The target is the ATP synthase epsilon chain from Rhodospirillales, and the binder is a nanobody, numbered sequentially along the chain shown.

Target sequence: MLWPRASVWPKRRPERHGRAERSDHGMAAETILLEIVTPVRLMRSESVHLAVLPGESGNLGVLPRHAPLLSSLRPGTIDIHDERMKVVDQIFVEQGFVDVIPERCTVLAEVAIPMKDISRDYAEERLKRATDALMVAETFGARQGAERELRAAEAMTAAVDEYQKRQQG

Starting binder sequence: EVQLLESGGGLVQPGGSLRLSCAASGRTSSIVAMAWFRQAPGKERELVSEIKSDGSTRYADSVKGRFTISRDNSKNTLYLQMNSLKPEDTAVYYCNAITRRKRGLRDYWGQGTLVTVSS

Every structure and every binding outcome described here comes from computation, not from a laboratory measurement.

## Candidate 1: K52E, R58K, R103L

What happens when the starting design takes K52E and R58K in CDR2 together with R103L in CDR3? The candidate is predicted to bind worse, so the starting design remains the running best. In that design, binder R58 hydrogen-bonds to the backbone of target M135 and forms a salt bridge with target E138, while lying near the like-charged R143. Binder R103 packs against T157 and pairs with D161, though R120 is a like-charged neighbor. K52 only grazes M135. With the replacements, the model no longer settles on a dependable pose. One likely factor is that uncharged L103 cannot pair with D161, but the three changes cannot be separated.

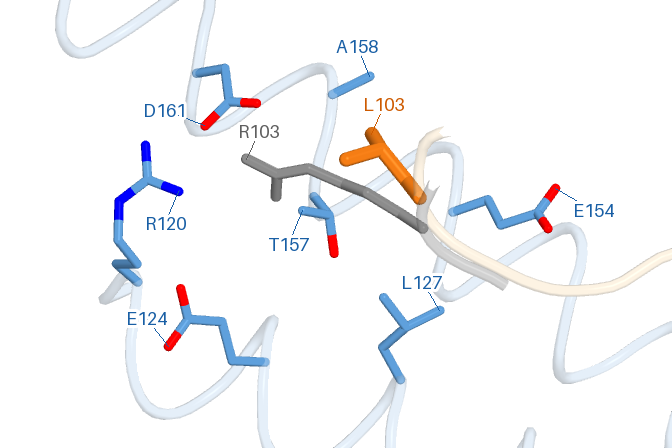
Close-up of R103L, with the old side chain gray, the new one orange and target residues including R120, T157 and D161 blue. The close-ups each come from a single predicted structure, whose polar contacts are dashed; some don't hold up in repeat predictions, and the text doesn't count them.

## Candidate 2: E50R, I98F, R103P

Would the starting design gain from E50R in CDR2 plus I98F and R103P in CDR3? Predicted affinity decreases, and the running best is unchanged. Binder E50 makes only slight contact with target M135 and R143, I98 packs on L134 and M135, and R103 has the salt bridge with D161 described above. None of these contacts can be relied on in the candidate, whose placement is uncertain. E50R may contribute by putting a positive charge near the target's own R143, although the result belongs to all three replacements together.

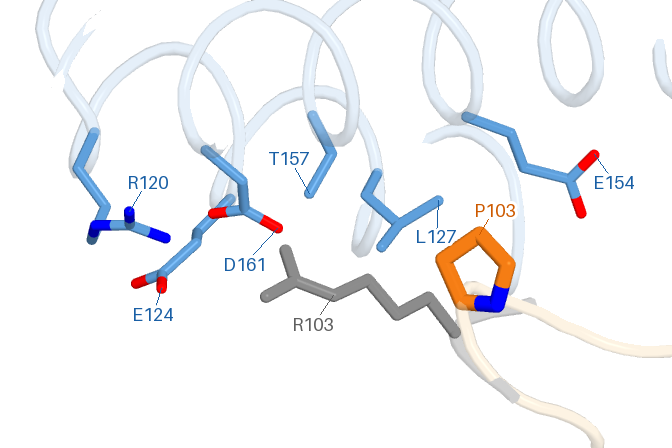
Close-up of R103P, with target residues including R120, T157 and D161.

## Candidate 3: R58F, N96L, R106N

Can the starting design exchange three polar side chains through R58F in CDR2 and N96L and R106N in CDR3? It is predicted to bind worse this way, and is kept without them. Binder R58 holds the M135 backbone and E138, N96 hydrogen-bonds to target R143, and R106 sits near the like-charged R151. The candidate yields no pose firm enough to show what replaces them. A plausible reason is that F58 and L96 cannot supply the lost polar contacts; R106N, which removes a like-charge clash, does not rescue the set.

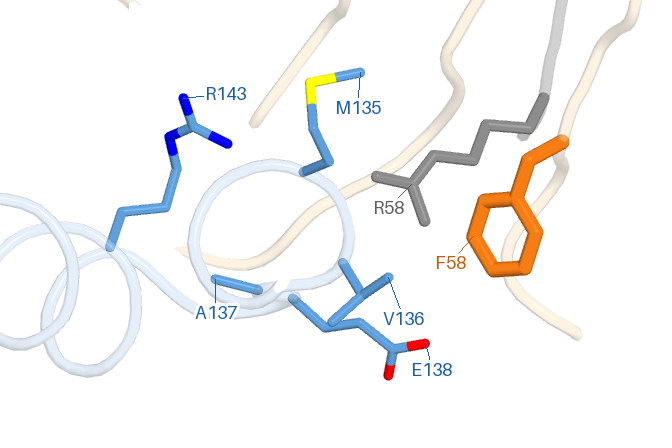
Close-up of R58F, with target residues including M135, E138 and R143.

## Candidate 4: R101G, R103G, R106N

What if CDR3 of the starting design sheds much of its positive charge through R101G, R103G and R106N? The candidate is predicted to bind worse, and the running best stands. Before the change, binder R101 lightly touches target E154, R103 packs on T157 and pairs with D161, and R106 lies close to R151. Afterward the modelled interface is not trustworthy. Glycine has no side chain with which to pack or pair, which probably hurts at position 103, but the share of each replacement is unknown.

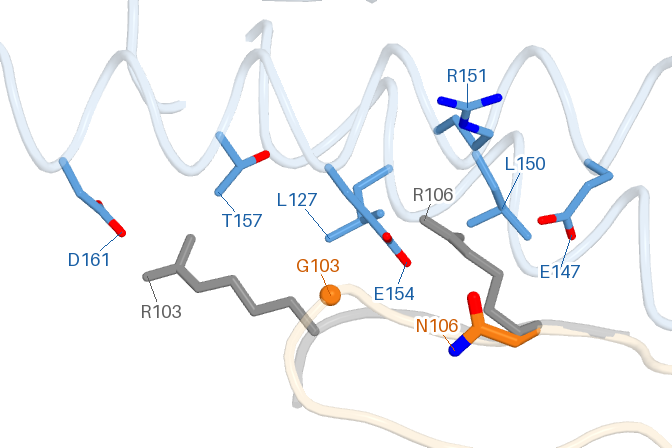
Close-up of R103G and R106N laid onto the earlier design's pose, with target residues including R151, E154, T157 and D161.

## Candidate 5: L105Q

Here a single CDR3 residue of the starting design changes: does L105Q help? Predicted affinity decreases, and L105 is retained. Binder L105 packs on target T131, L134 and M135, a largely nonpolar group. With Q105 the model gives no reliable pose, so any new contacts are unknown. In this setting, a polar side chain may simply be a poorer partner for L134 and M135 than a greasy one.

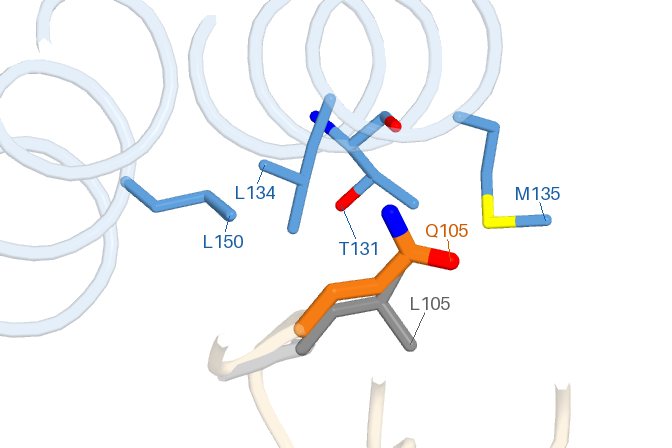
Close-up of L105Q laid onto the earlier design's pose, with target residues T131, L134, M135 and L150.

## Candidate 6: I98L

How does the starting design respond to I98L, a CDR3 swap between two nonpolar side chains of equal size? It is predicted to bind worse, so I98 stays. Binder I98 packs on target L134 and M135, and L98 might be expected to do much the same. Instead, confidence in the pose is lost. The contacts do not explain why; the two side chains differ only in where they branch, so shape may matter here.

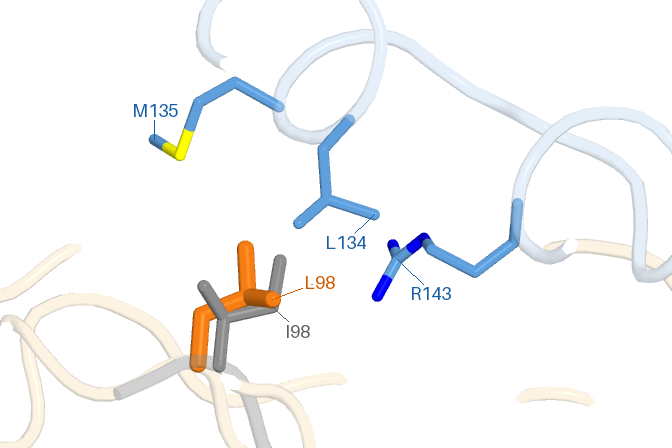
Close-up of I98L, with target residues L134, M135 and R143.

## Candidate 7: L105V

Position 105 again, still on the starting design: what does L105V do? The candidate is predicted to bind better and becomes the running best. The old L105 packs on target T131, L134 and M135; the new V105 keeps T131 and L134 but gives up M135. Meanwhile binder D107, also in CDR3, now packs on L134. Perhaps the smaller side chain, still nonpolar, leaves room for that neighbor to come closer.

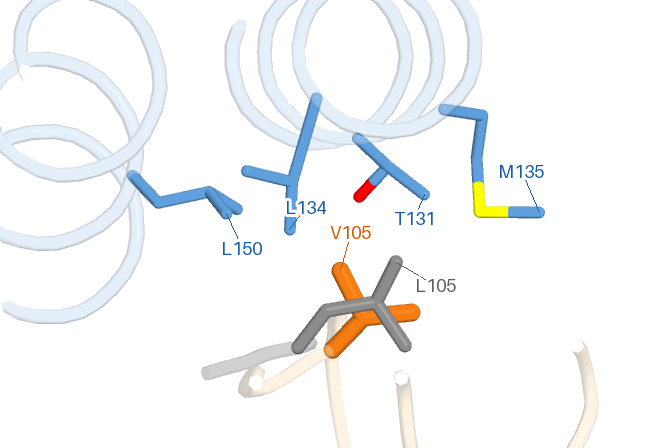
Close-up of L105V, with target residues T131, L134, M135 and L150.

## Candidate 8: I98L

With V105 now in place, is I98L any more acceptable? No: predicted affinity decreases, this time by a large margin, and the running best keeps I98. In the current design binder I98 packs on target M135 alone, and with L98 the model again fails to commit to a pose. As before, the contacts offer no clear cause, though the repeat suggests that this position distinguishes even between closely similar nonpolar side chains.

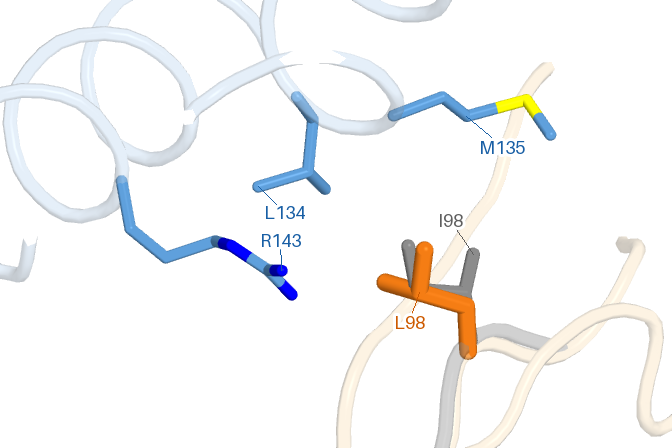
Close-up of I98L in the later design, with target residues L134, M135 and R143.

## Candidate 9: N96D, I98E, D107F

What follows if the running best takes N96D, I98E and D107F, all in CDR3? It is predicted to bind far worse, and none of the three is carried forward. Beforehand, binder N96 hydrogen-bonds to target R143 and I98 packs on M135. D107 packs on L134 and E147 and forms a salt bridge with R143, but its charge also sits near that of E147. The candidate has no dependable pose. E98 would set a charge against nonpolar M135, a likely penalty, yet the blame cannot be divided.

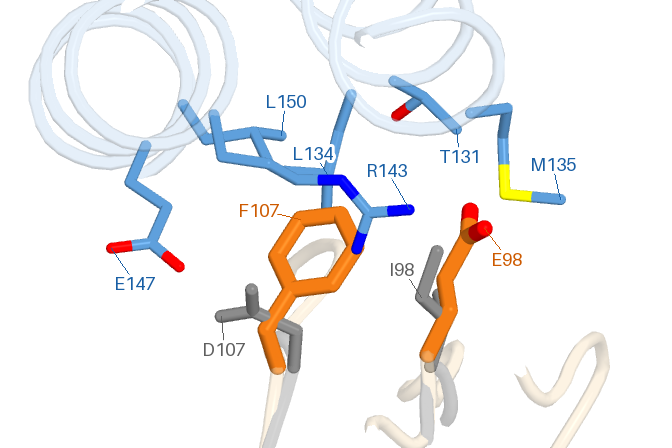
Close-up of D107F and I98E laid onto the earlier design's pose, with target residues including M135, R143 and E147.

## Candidate 10: D107Q

Suppose D107Q is made alone in the running best. Predicted affinity increases strongly, and Q107 is carried forward. Binder D107 had a salt bridge with target R143 but faced the like charge of E147. Q107 gives up the salt bridge, yet packs on L134, R143 and E147 and hydrogen-bonds to R143, Q144 and E147. The probable advantage is that a neutral amide avoids repelling E147 while still bonding with both charged and polar neighbors.

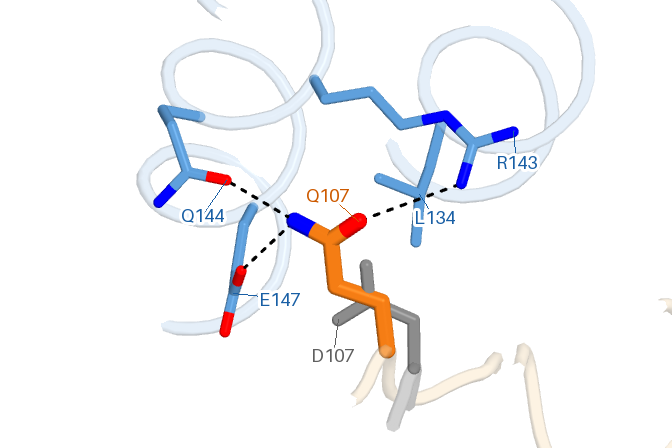
Close-up of D107Q, with target residues L134, R143, Q144 and E147.

## Candidate 11: R103I, G104W, V105Q

Can three adjacent CDR3 residues of the running best change at once, as R103I, G104W and V105Q? Yes: the candidate is predicted to bind better, and all three are carried forward. Binder I103 loses the salt bridge with target D161, and the nearby like charge of R120 no longer matters, while packing on L127 and T157 persists. W104 packs on E154 and A158, where G104 had only brushed L127 and T131. Q105 hydrogen-bonds to the T131 backbone, packs on L134 and L150, and uses its own backbone to bond with E154. Elsewhere, K52 gains packing on M135 and I98 on L134, while Q107 loses its hydrogen bond to R143. The added contact area of W104 may help, but no single replacement can claim the gain. L105Q fared worse in the starting design, so glutamine's value here seems to depend on its surroundings.

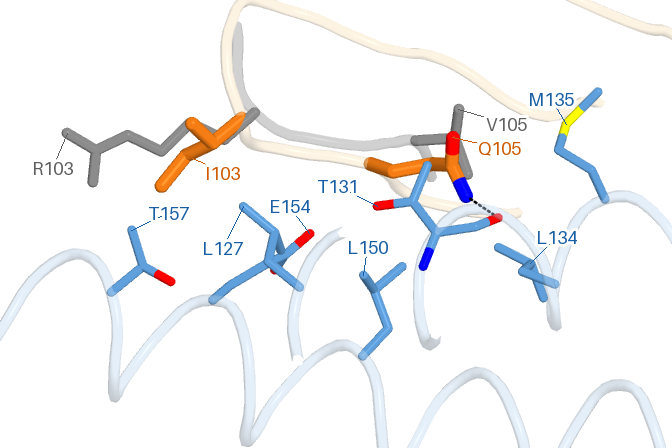
Close-up of R103I and V105Q, with target residues including L127, T131, L134, L150, E154 and T157.

## Candidate 12: A33E, K52T, R100Y

What do A33E in CDR1, K52T in CDR2 and R100Y in CDR3 do to the running best? Together they are predicted to make it bind far worse, and it continues without them. Binder A33 lightly touches target M135, K52 packs on the same residue, and R100 skims T131 and M135. The model cannot place the altered binder with confidence. E33 would bring a charge toward nonpolar M135, and T52 is shorter than lysine; either could contribute, but neither is isolated.

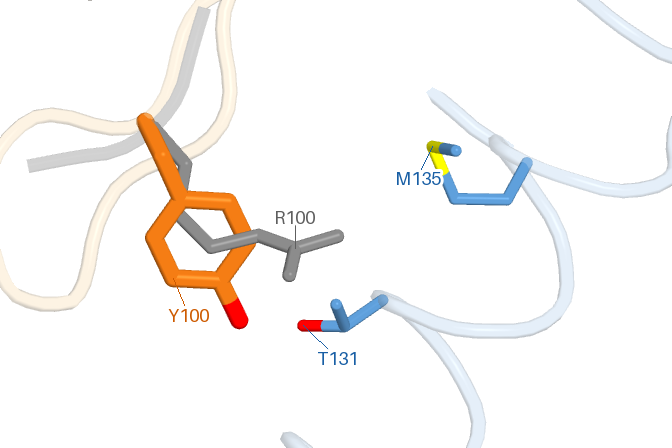
Close-up of R100Y laid onto the earlier design's pose, with target residues T131 and M135.

## Candidate 13: A33W

If A33 barely meets the target, does a large aromatic ring do better in the running best, as A33W? It does not; the candidate is predicted to bind worse, and A33 stays. W33 does pack on target M135, and binder Q105 gains a hydrogen bond to T131. In exchange, Q105 loses its bond to the T131 backbone, and E50 loses a salt bridge with R143. R58 also moves out of range of R143's like charge. The bulk of tryptophan probably costs more in displaced neighbors than its own packing returns.

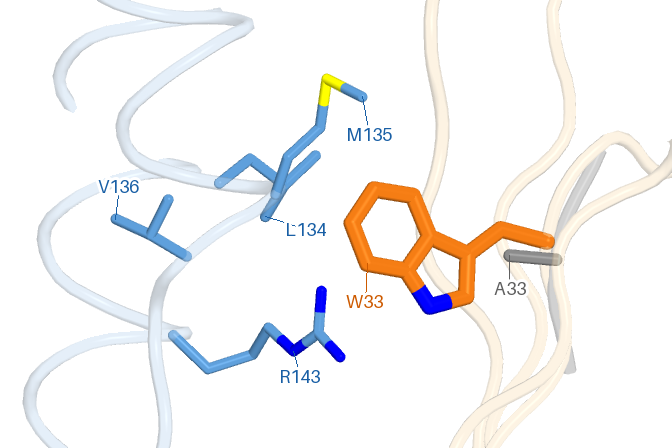
Close-up of A33W, with target residues L134, M135, V136 and R143.

## Candidate 14: R106Y

Is the positive charge at CDR3 position 106 useful, or could R106Y replace it in the running best? Predicted affinity decreases, so R106 remains. In this design binder R106 packs on target R151 and forms a salt bridge with E154, despite the like charge of R151. Y106 still packs on R151 and escapes that repulsion, but has no charge to pair with E154. The lost salt bridge is the likeliest cost.

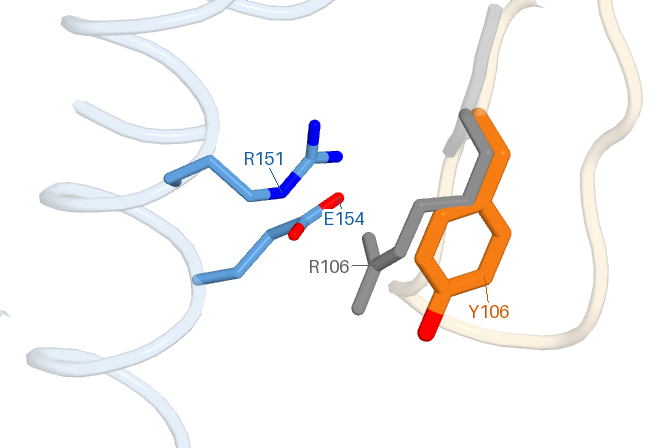
Close-up of R106Y, with target residues R151 and E154.

## Candidate 15: I103V

Does trimming one carbon from CDR3, as I103V, suit the running best? The candidate is predicted to bind worse, and I103 is kept. Binder I103 packs on target L127 and T157, whereas V103 reaches only L127. W104 also loses its packing on A158, and a new contact between framework E44 and T139 does not make up the difference. The smaller side chain seems to fill this spot less well.

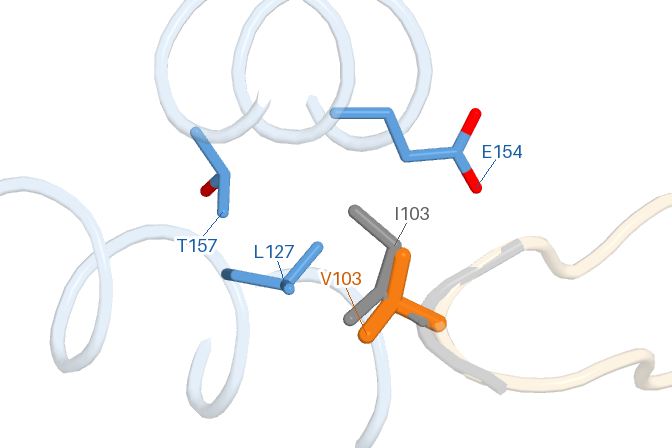
Close-up of I103V, with target residues L127, E154 and T157.

## Candidate 16: I98T

Finally, can I98 become a smaller, partly polar residue through I98T? The running best is predicted to bind far worse with it, and so keeps I98. Binder I98 now packs on target L134, M135 and R143, and T98 leaves no pose solid enough to compare. Threonine offers less nonpolar surface to L134 and M135, which may account for much of the loss.

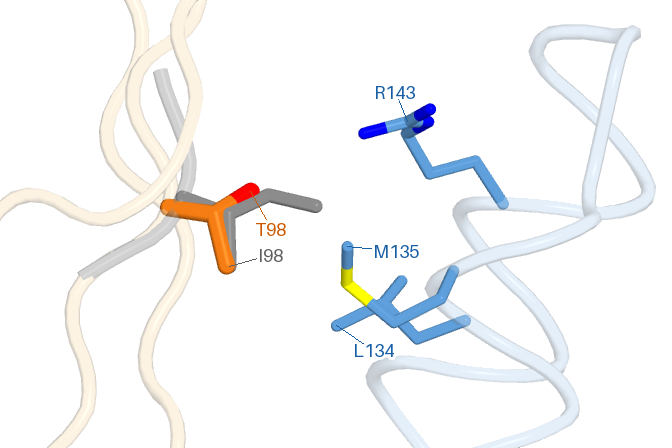
Close-up of I98T, with target residues L134, M135 and R143.

## What this target wants from a binder

The overall best is the design from candidate 11, which carries R103I, G104W, L105Q and D107Q relative to the start and is predicted to bind far better than it.

Final binder sequence: EVQLLESGGGLVQPGGSLRLSCAASGRTSSIVAMAWFRQAPGKERELVSEIKSDGSTRYADSVKGRFTISRDNSKNTLYLQMNSLKPEDTAVYYCNAITRRKIWQRQYWGQGTLVTVSS

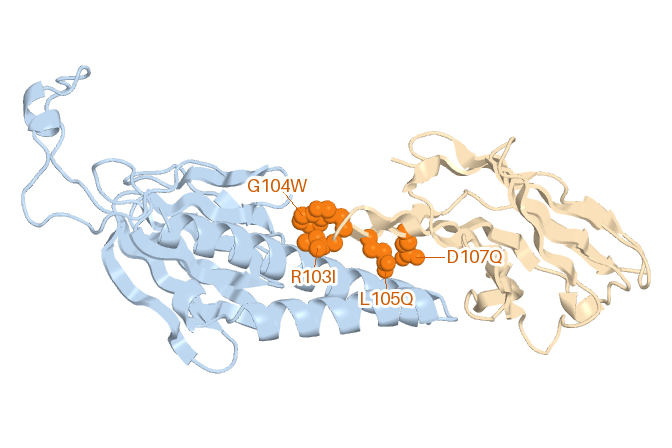
The whole final complex, with the target pale blue, the binder pale orange and the side chains that differ from the start shown as orange spheres.

The predictions favor a CDR3 that matches a mixed surface, nonpolar in places and charged in others. Position 98 carries much of the interface and calls for isoleucine against L134 and M135: leucine and threonine each fare worse alone, and phenylalanine and glutamate appear only in losing sets. Position 107 favors a neutral, hydrogen-bonding glutamine beside R143, Q144 and E147 over a negative charge near E147. At 106, arginine is preferred to tyrosine, probably for its pairing with E154.

Positions 103 to 105 need more caution. Isoleucine at 103 is favored over valine, but its advantage over the original arginine was never isolated, nor was the benefit of tryptophan at 104. At 105, valine beats leucine in the original setting and glutamine does not; glutamine succeeds only alongside I103 and W104, with Q107 already present.

Outside CDR3, keeping A33 small is favored over tryptophan. R58, which holds the M135 backbone and E138, looks worth preserving, as does E50, which pairs with R143, though their replacements were tried only in groups. Framework residues F37, E44, R45, L47 and W109 also line the interface around E138 to R143, but were never varied. What the predictions advise against is charge facing M135, bulk that displaces working neighbors, and the loss of a salt bridge with nothing to replace it.